The target was the retrotransposon gag domain-containing protein of Austropuccinia psidii MF-1.

Target sequence: MKAPECLDGTQPFKVRNFIQSCQLIFHNDPEKFSQDRNKVLYATSFLIDRTAKWIEPYLSNLTNQDPNYLLNSWKLFQSQLSTSFGDPNEVRKAEEELDSLRMEEGGHVSLYISFFRSLVS

Starting nanobody, numbered sequentially along the chain: QVQLVESGGGLVQAGGSLRLSCAASGFTGDPLLTAWYRQAPGKEREWVAAIFFIGGNIKYADSVKGRFTISRDNAKNTVYLQMNSLKPEDTAVYYCYVADDRPYWGQGTQVTVSA

Modelled complex:
Amino acid sequence: MKAPECLDGTQPFKVRNFIQSCQLIFHNDPEKFSQDRNKVLYATSFLIDRTAKWIEPYLSNLTNQDPNYLLNSWKLFQSQLSTSFGDPNEVRKAEEELDSLRMEEGGHVSLYISFFRSLVS
Amino acid sequence: QVQLVESGGGLVQAGGSLRLSCAASGFTGDPLLTAWYRQAPGKEREWVAAIFFIGGNIKYADSVKGRFTISRDNAKNTVYLQMNSLKPEDTAVYYCYVADDRPYWGQGTQVTVSA
Repeated sequence: MKAPECLDGTQPFKVRNFIQSCQLIFHNDPEKFSQDRNKVLYATSFLIDRTAKWIEPYLSNLTNQDPNYLLNSWKLFQSQLSTSFGDPNEVRKAEEELDSLRMEEGGHVSLYISFFRSLVS
Repeated sequence: QVQLVESGGGLVQAGGSLRLSCAASGFTGDPLLTAWYRQAPGKEREWVAAIFFIGGNIKYADSVKGRFTISRDNAKNTVYLQMNSLKPEDTAVYYCYVADDRPYWGQGTQVTVSA
């Protein structure tokens, strides 16, 4: 399985691909990645420059066991990474996809809801 | 059965060097990462450096970049922290941390840097 490209925070369009690459790795080794902390630590290994500076303060507090602490939640990590370094046009892209689903009848609402939630957080 | 054995601490004059070792045993495979943390008296534990087994990436805290080097000897299951150009503010207990199926901490080794 190919490792993610390092993410330096200067190219917002790469954030989604980075997250998806990590998730493929997690699916390939579910025992190693059964805990969100291991997911976040794995992703952290590929953060450089601006993103490395962003995550560094959280590495200083490993004793924090709060489930809402960044290192302990993959959902929170990907949301804050996307908010801080992601493409501001991702919400617009989700709206365009919604318009396509509305023009086609039917059963794509669950895909839309999941896609929209991954972009907005 | 899982054990982390730290060594290499001691007293050294400012500008000197020390090499810390963290020997790991009892793990059934490669851990996700190994890191060094330190805690000075009356201060919170702070991260110093990390080496990730997958990808082999290395990260340092800003306060030690250029002075400290983390490395790994896979044949010995040992991670080292080479500390050069030591300063009195580097005085602390240094802890080895291993992330695997759960977090593991060593007992710590004292490093004291005199002026």

All structures and binding outcomes described here came from computation, and none was measured.

The first step mutated the binder's Leu32 to His in CDR1 and Asn57 to Trp in CDR2, giving a poorer predicted binder. Neither this variant nor the starting design could be placed reliably on the target, so contacts offered no explanation. The starting design remained the running best.

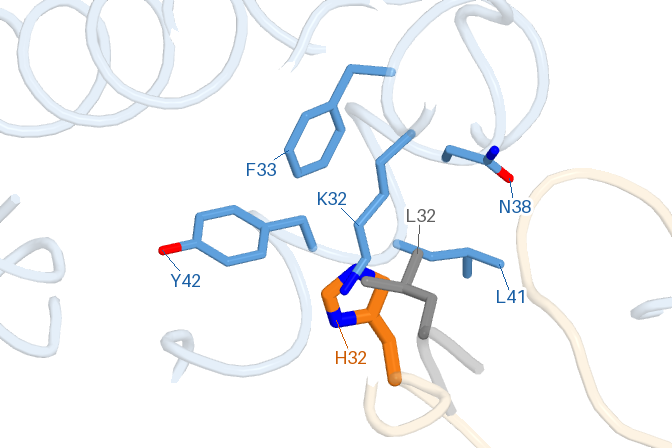
Binder Leu32 to His near target Lys32, Phe33, Asn38, Leu41 and Tyr42, with the old side chain gray, the new one orange and target residues blue. In every panel, a dashed line is a polar contact in that particular model; the text counts only contacts that most of the models share.

Mutating Leu32 to Ile, together with Asp101 to Leu in CDR3, produced a better predicted binder, which became the running best. A defined pose emerged, with Ile32 against the target's Lys32, Phe33, Asn38 and Leu41, and Leu101 against its Glu31 and Lys32. Both side chains plausibly offered nonpolar surface to this patch, although their contributions could not be separated.

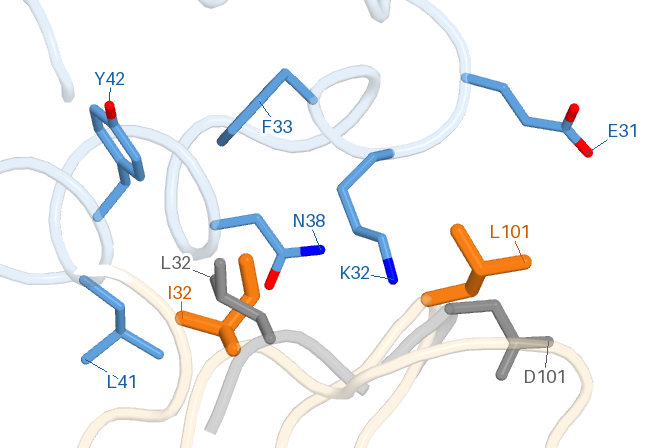
Binder Leu32 to Ile and Asp101 to Leu, with target Glu31, Lys32, Phe33, Asn38 and Leu41.

With Ala35 to Gly in CDR1 and Asp100 to Asn in CDR3, the design was a poorer predicted binder, and its pose became uncertain. Ala35 had made no consistent target contact, whereas Asp100 had formed a salt bridge with target Lys32 and a backbone hydrogen bond to target Asn38. Losing the charge may have mattered, but glycine could also have loosened the nanobody's fold.

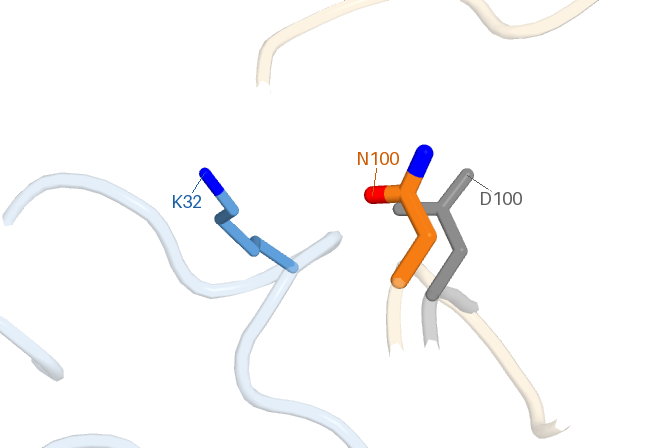
Binder Asp100 to Asn beside target Lys32.

Returning Ile32 to Leu while mutating Asn57 to Pro also gave a poorer predicted binder without a reliable pose. Ile32 had occupied the patch around target Leu41, and Asn57 had rested on target Ser45, hydrogen bonding to its backbone. Proline cannot donate such a bond and leucine branches differently from isoleucine, so either mutation could have been responsible.

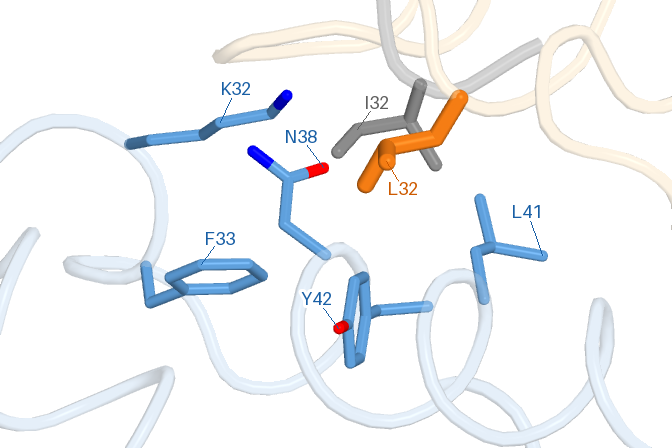
Binder Ile32 to Leu, with target Lys32, Phe33, Asn38, Leu41 and Tyr42.

The single CDR3 mutation Ala99 to Phe made a poorer predicted binder. Alanine had only grazed target Leu41, and with phenylalanine no dependable pose remained, suggesting that the interface as it then stood did not accommodate the ring.

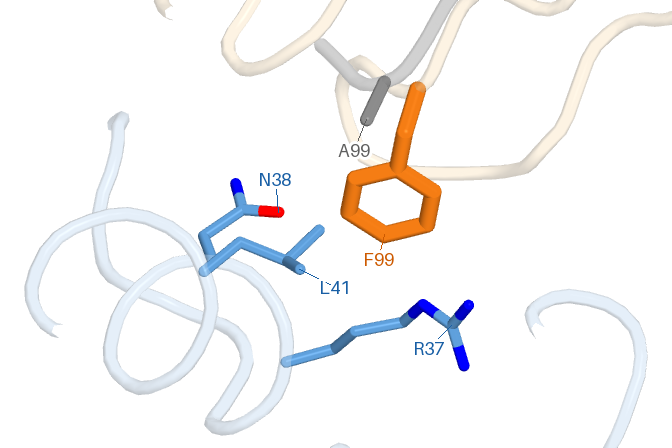
Binder Ala99 to Phe near target Arg37, Asn38 and Leu41.

After Gly56 to Pro in CDR2, the design was an equally good predicted binder, more or less, and the running best was unchanged. Glycine had made no lasting contact and proline merely brushed target Phe46. The loop apparently tolerated a stiffer backbone without gaining much from it.

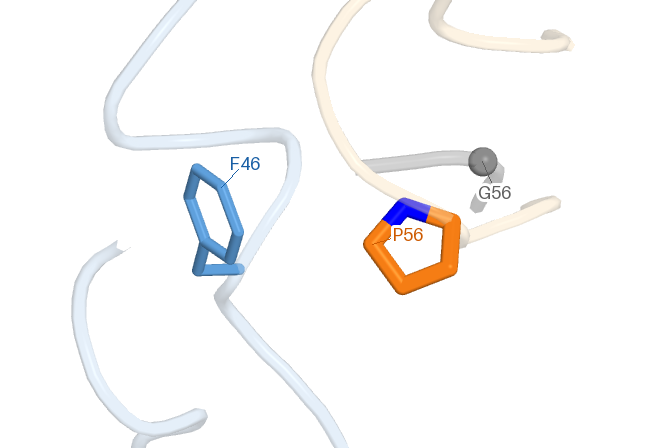
Binder Gly56 to Pro next to target Phe46.

The next step combined Asp30 to Ser in CDR1 with Ile54 to His and Gly56 to Pro in CDR2, yielding a better predicted binder that was carried forward. Ser30 kept the backbone hydrogen bond to target Lys32. His54 lay against the target's aromatic Tyr42 and Phe46, as isoleucine had, but lacked its backbone bond to Ser45, while Pro56 now reached target Cys6.

Nearby, binder Phe52 gained target Leu59, and binder Asn57 rearranged its hydrogen bonds to the target's Thr44 and Ser45. The binder's Leu33 and Lys59 lost contact with target Leu41 and Thr44, respectively. Since proline alone had been neutral, the gain presumably required at least one of the other mutations.

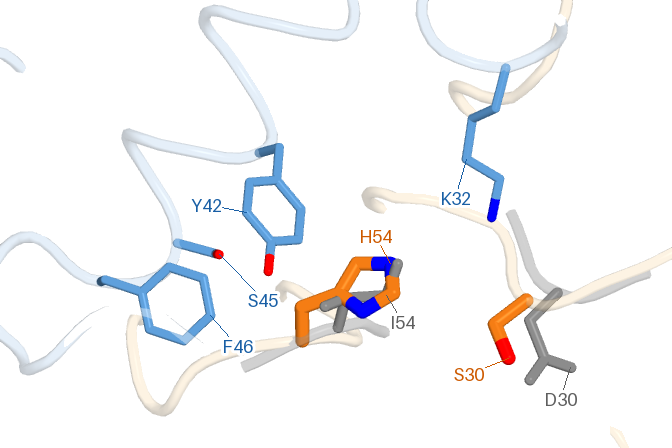
Binder Ile54 to His and Asp30 to Ser, with target Lys32, Tyr42, Ser45 and Phe46.

Mutating Asn57 to Leu gave a far better predicted binder and a new running best. Asparagine had hydrogen bonded to the backbone of target Thr44 and Leu47. Leucine gave up those bonds and packed against target Thr44 and Ser45, retaining the main-chain pairing with Ser45. Binder Gly55 also gained a backbone bond to Ser45, and binder Lys59 a salt bridge with target Glu56. A buried amide must repay the cost of shedding water, so an aliphatic side chain may have filled this site more cheaply.

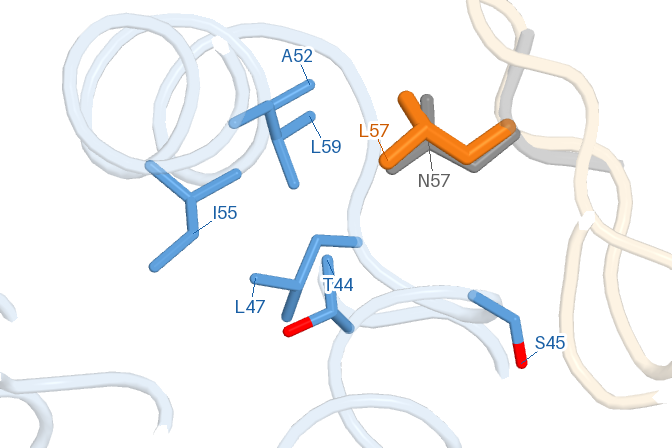
Binder Asn57 to Leu among target Thr44, Ser45, Leu47, Ala52, Ile55 and Leu59.

A far poorer predicted binder resulted from Tyr97 to Lys in CDR3. Tyrosine had hydrogen bonded to target Arg37 and leaned on target Leu62, whereas the lysine variant had no trustworthy pose. Removing the ring and placing a positive charge near arginine were both likely to be unfavorable.

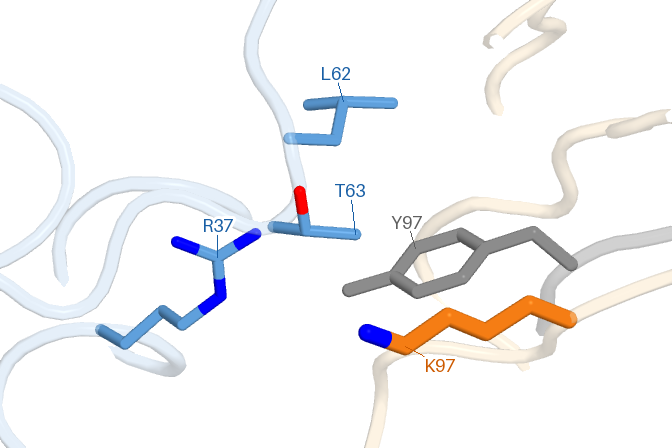
Binder Tyr97 to Lys, with target Arg37, Leu62 and Thr63.

Gly55 to Ser in CDR2 likewise gave a far poorer predicted binder. Serine touched target Ser45 and hydrogen bonded to its backbone, replacing the bond made by glycine's main chain. However, the binder's Phe52, His54 and Pro56 lost their respective contacts with target Leu41, Lys32 and Cys6. Even a small side chain seemed to displace the loop, perhaps because the turn needed glycine's conformational freedom.

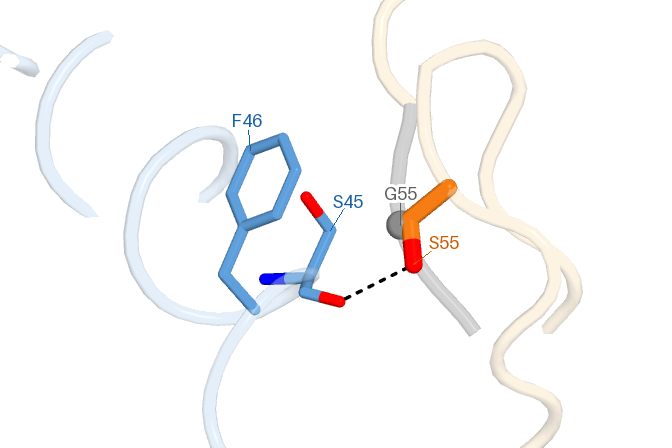
Binder Gly55 to Ser beside target Ser45 and Phe46.

Together, Ile32 to Leu, Gly55 to Arg and Asp100 to Ser made a far poorer predicted binder that could not be positioned with confidence. The original residues had supplied packing around target Leu41 and backbone bonds to target Ser45 and Asn38, respectively. Arginine was a plausible culprit given the result with serine at position 55, but this step did not isolate it.

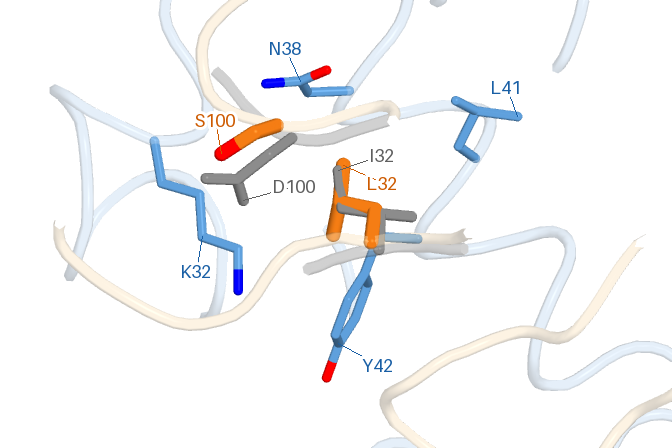
Binder Ile32 to Leu and Asp100 to Ser, with target Lys32, Asn38, Leu41 and Tyr42.

Pairing Tyr97 to Leu with Leu101 to Ile produced a poorer predicted binder. Leu97 still touched target Leu62 but could not hydrogen bond to Arg37. Residue 101 moved from target Lys32 to Gln35 and bonded to Asn38 through its backbone. The binder's Ala99 and Asp100 gained backbone bonds to target Arg37, and its Pro103 met Thr63, while its Gly55 and Asp100 lost their bonds to Ser45 and Asn38. The rearrangement apparently did not make up for what was lost.

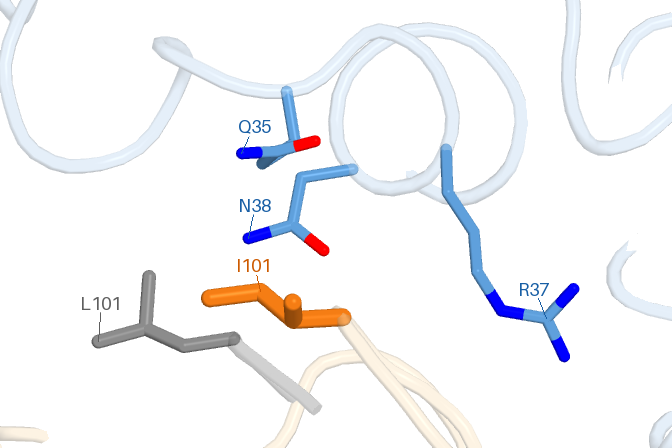
Binder Leu101 to Ile, with the old binder laid onto the new pose, near target Gln35, Arg37 and Asn38.

On its own, Tyr97 to Thr led to a far poorer predicted binder. Threonine held neither target Arg37 nor Leu62, and the binder's Gly55, Lys59 and Asp100 lost contacts with target Ser45, Ala52 and Asn38. A hydroxyl without tyrosine's reach and aromatic surface appeared insufficient.

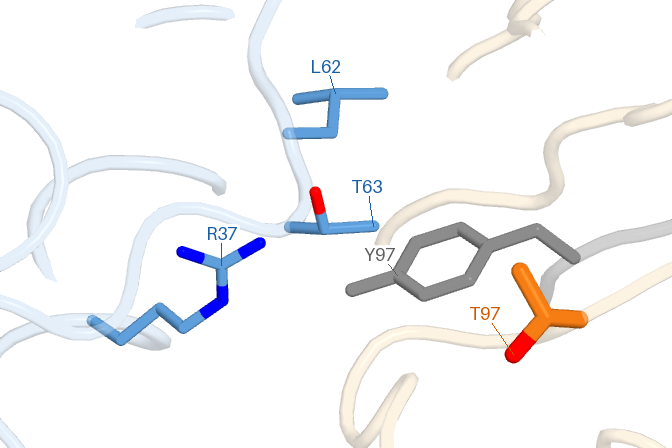
Binder Tyr97 to Thr, with target Arg37, Leu62 and Thr63.

The design carrying Leu33 to Ile in CDR1 and Leu101 to Phe was a far poorer predicted binder. Leu33 had spanned the target's Leu41 and Leu62, but isoleucine reached only Leu62. Phe101 rested on target Lys32 as leucine had. Binder framework residues also suffered, Lys65 losing its salt bridge with target Glu56 and Trp105 its contact with Thr63. The broken nonpolar bridge was a possible cause, though the bulkier ring could not be excluded.

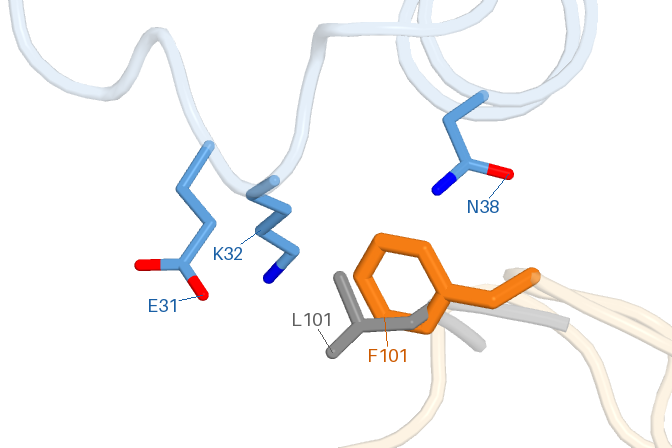
Binder Leu101 to Phe near target Glu31, Lys32 and Asn38.

Mutating Leu57 to Gly left a far poorer predicted binder. Glycine scarcely met target Ser45, losing both the packing on Thr44 and the main-chain pairing. The binder's Phe52, His54 and Lys59 also lost contacts with target Leu41, Lys32 and Glu56, although its Leu101 gained Glu31. This supported the inference that leucine filled the site and steadied CDR2.

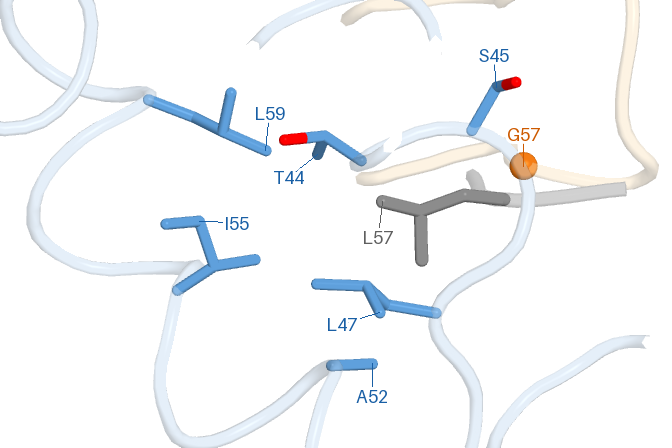
Binder Leu57 to Gly among target Thr44, Ser45, Leu47, Ala52, Ile55 and Leu59.

Tyr97 to Leu, this time with Asp100 to His, gave a far poorer predicted binder. Leu97 again kept target Leu62 without the bond to Arg37, and His100 preserved the backbone bond to target Asn38. Binder Pro56 gained target Phe46, while the binder's Lys59 and Leu101 came away from Ala52 and Lys32. The loss of tyrosine and of the negative charge near target Lys32 may both have contributed.

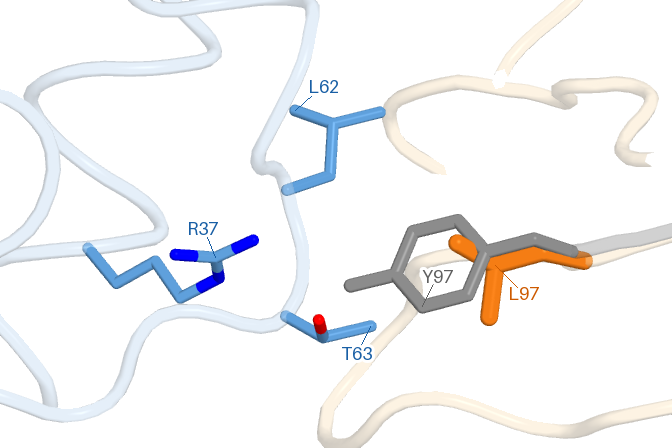
Binder Tyr97 to Leu, with target Arg37, Leu62 and Thr63.

Leu101 to Gly produced a comparable predicted binder and was not retained. Packing on target Lys32 disappeared, and Gly101 took over the backbone bond to target Asn38 from binder Asp100. The leucine side chain therefore seemed to contribute little in this design.

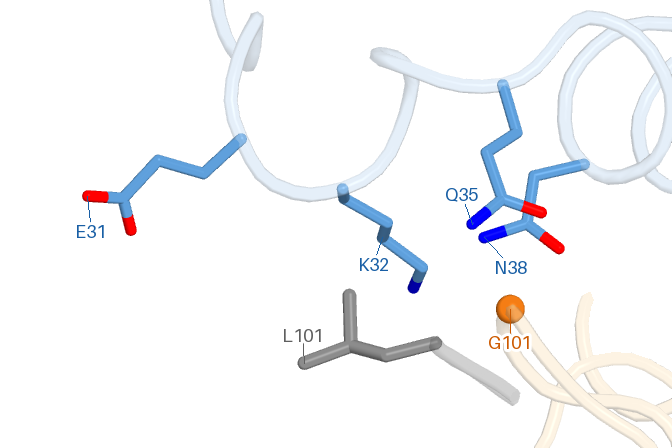
Binder Leu101 to Gly, with target Glu31, Lys32, Gln35 and Asn38.

Applied to the current running best, Ala99 to Phe gave a better predicted binder and was kept. Where alanine had only skimmed target Leu41, the ring packed against both Leu41 and Arg37. Binder Asp100 regained its salt bridge with target Lys32 and now bonded to Asn38 through its side chain instead of its backbone. Binder Leu101 shifted from target Lys32 to Gln35, and binder His54 lost its bond to Lys32. The same mutation had been unfavorable earlier, so the intervening changes, mostly in CDR2, may have secured a pose able to use the ring.

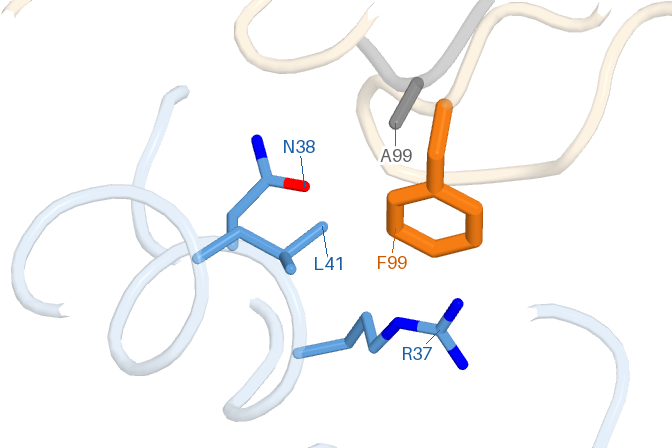
Binder Ala99 to Phe, with target Arg37, Asn38 and Leu41.

With Phe52 to Tyr in CDR2, the design was a far poorer predicted binder. Phenylalanine had sat among target Leu41, Thr44, Ser45 and Leu59. Tyrosine added a hydrogen bond to Thr44 but lost both leucines, and the binder's Leu33, Gly55 and Leu57 lost contacts with target Leu41, Ser45 and Thr44. Satisfying the hydroxyl probably drew the ring out of its nonpolar seat.

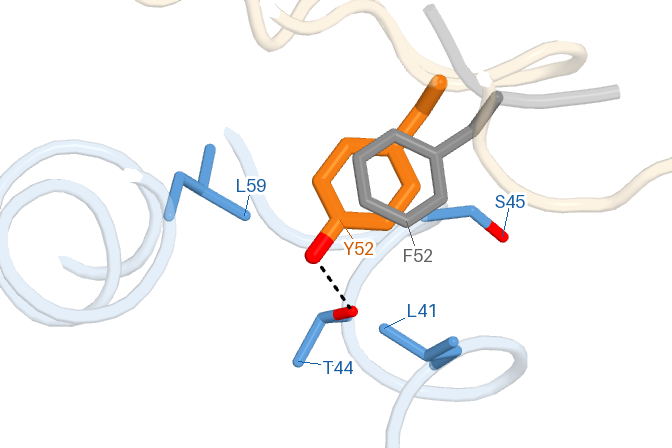
Binder Phe52 to Tyr among target Leu41, Thr44, Ser45 and Leu59.

The best design overall carried Asp30 to Ser, Leu32 to Ile, Ile54 to His, Gly56 to Pro, Asn57 to Leu, Ala99 to Phe and Asp101 to Leu. It was a far better predicted binder than the starting nanobody, with a confidently modelled interface.

Its sequence was: QVQLVESGGGLVQAGGSLRLSCAASGFTGSPILTAWYRQAPGKEREWVAAIFFHGPLIKYADSVKGRFTISRDNAKNTVYLQMNSLKPEDTAVYYCYVFDLRPYWGQGTQVTVSA

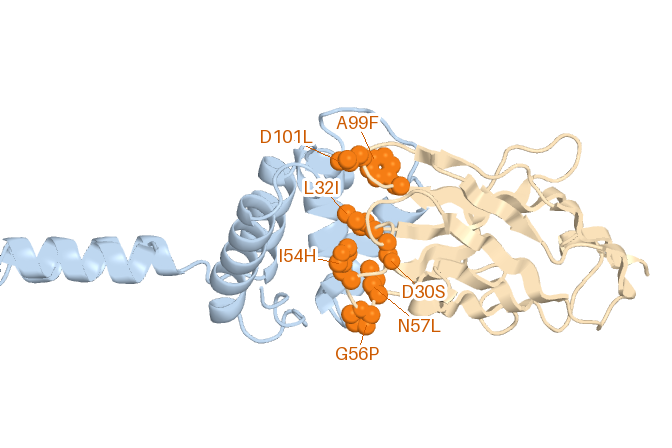
The whole final complex, with the target pale blue, the binder pale orange and side chains that differ from the start as orange spheres.

The predictions favored nonpolar coverage of the target's Leu41, Leu59 and Leu62, supplied by the binder's Ile32, Leu33, Phe52 and, once the rest of the interface supported it, Phe99. Around target Thr44 and Ser45, they favored glycine at binder position 55 and leucine at 57, both hydrogen bonding through the backbone. Position 97 did best with tyrosine, which packed on target Leu62 and, in the best design, bonded to its backbone. Complementary charges accompanied this core, with binder Asp100 facing target Lys32 and binder Lys59 and Lys65 facing Glu56, although these were never tested singly. Binder positions 56 and 101 were more permissive. The predictions argued against a hydroxyl on the ring at 52, a side chain at 55, an emptied site at 57 and replacement of Tyr97, even where the substitution brought a new hydrogen bond.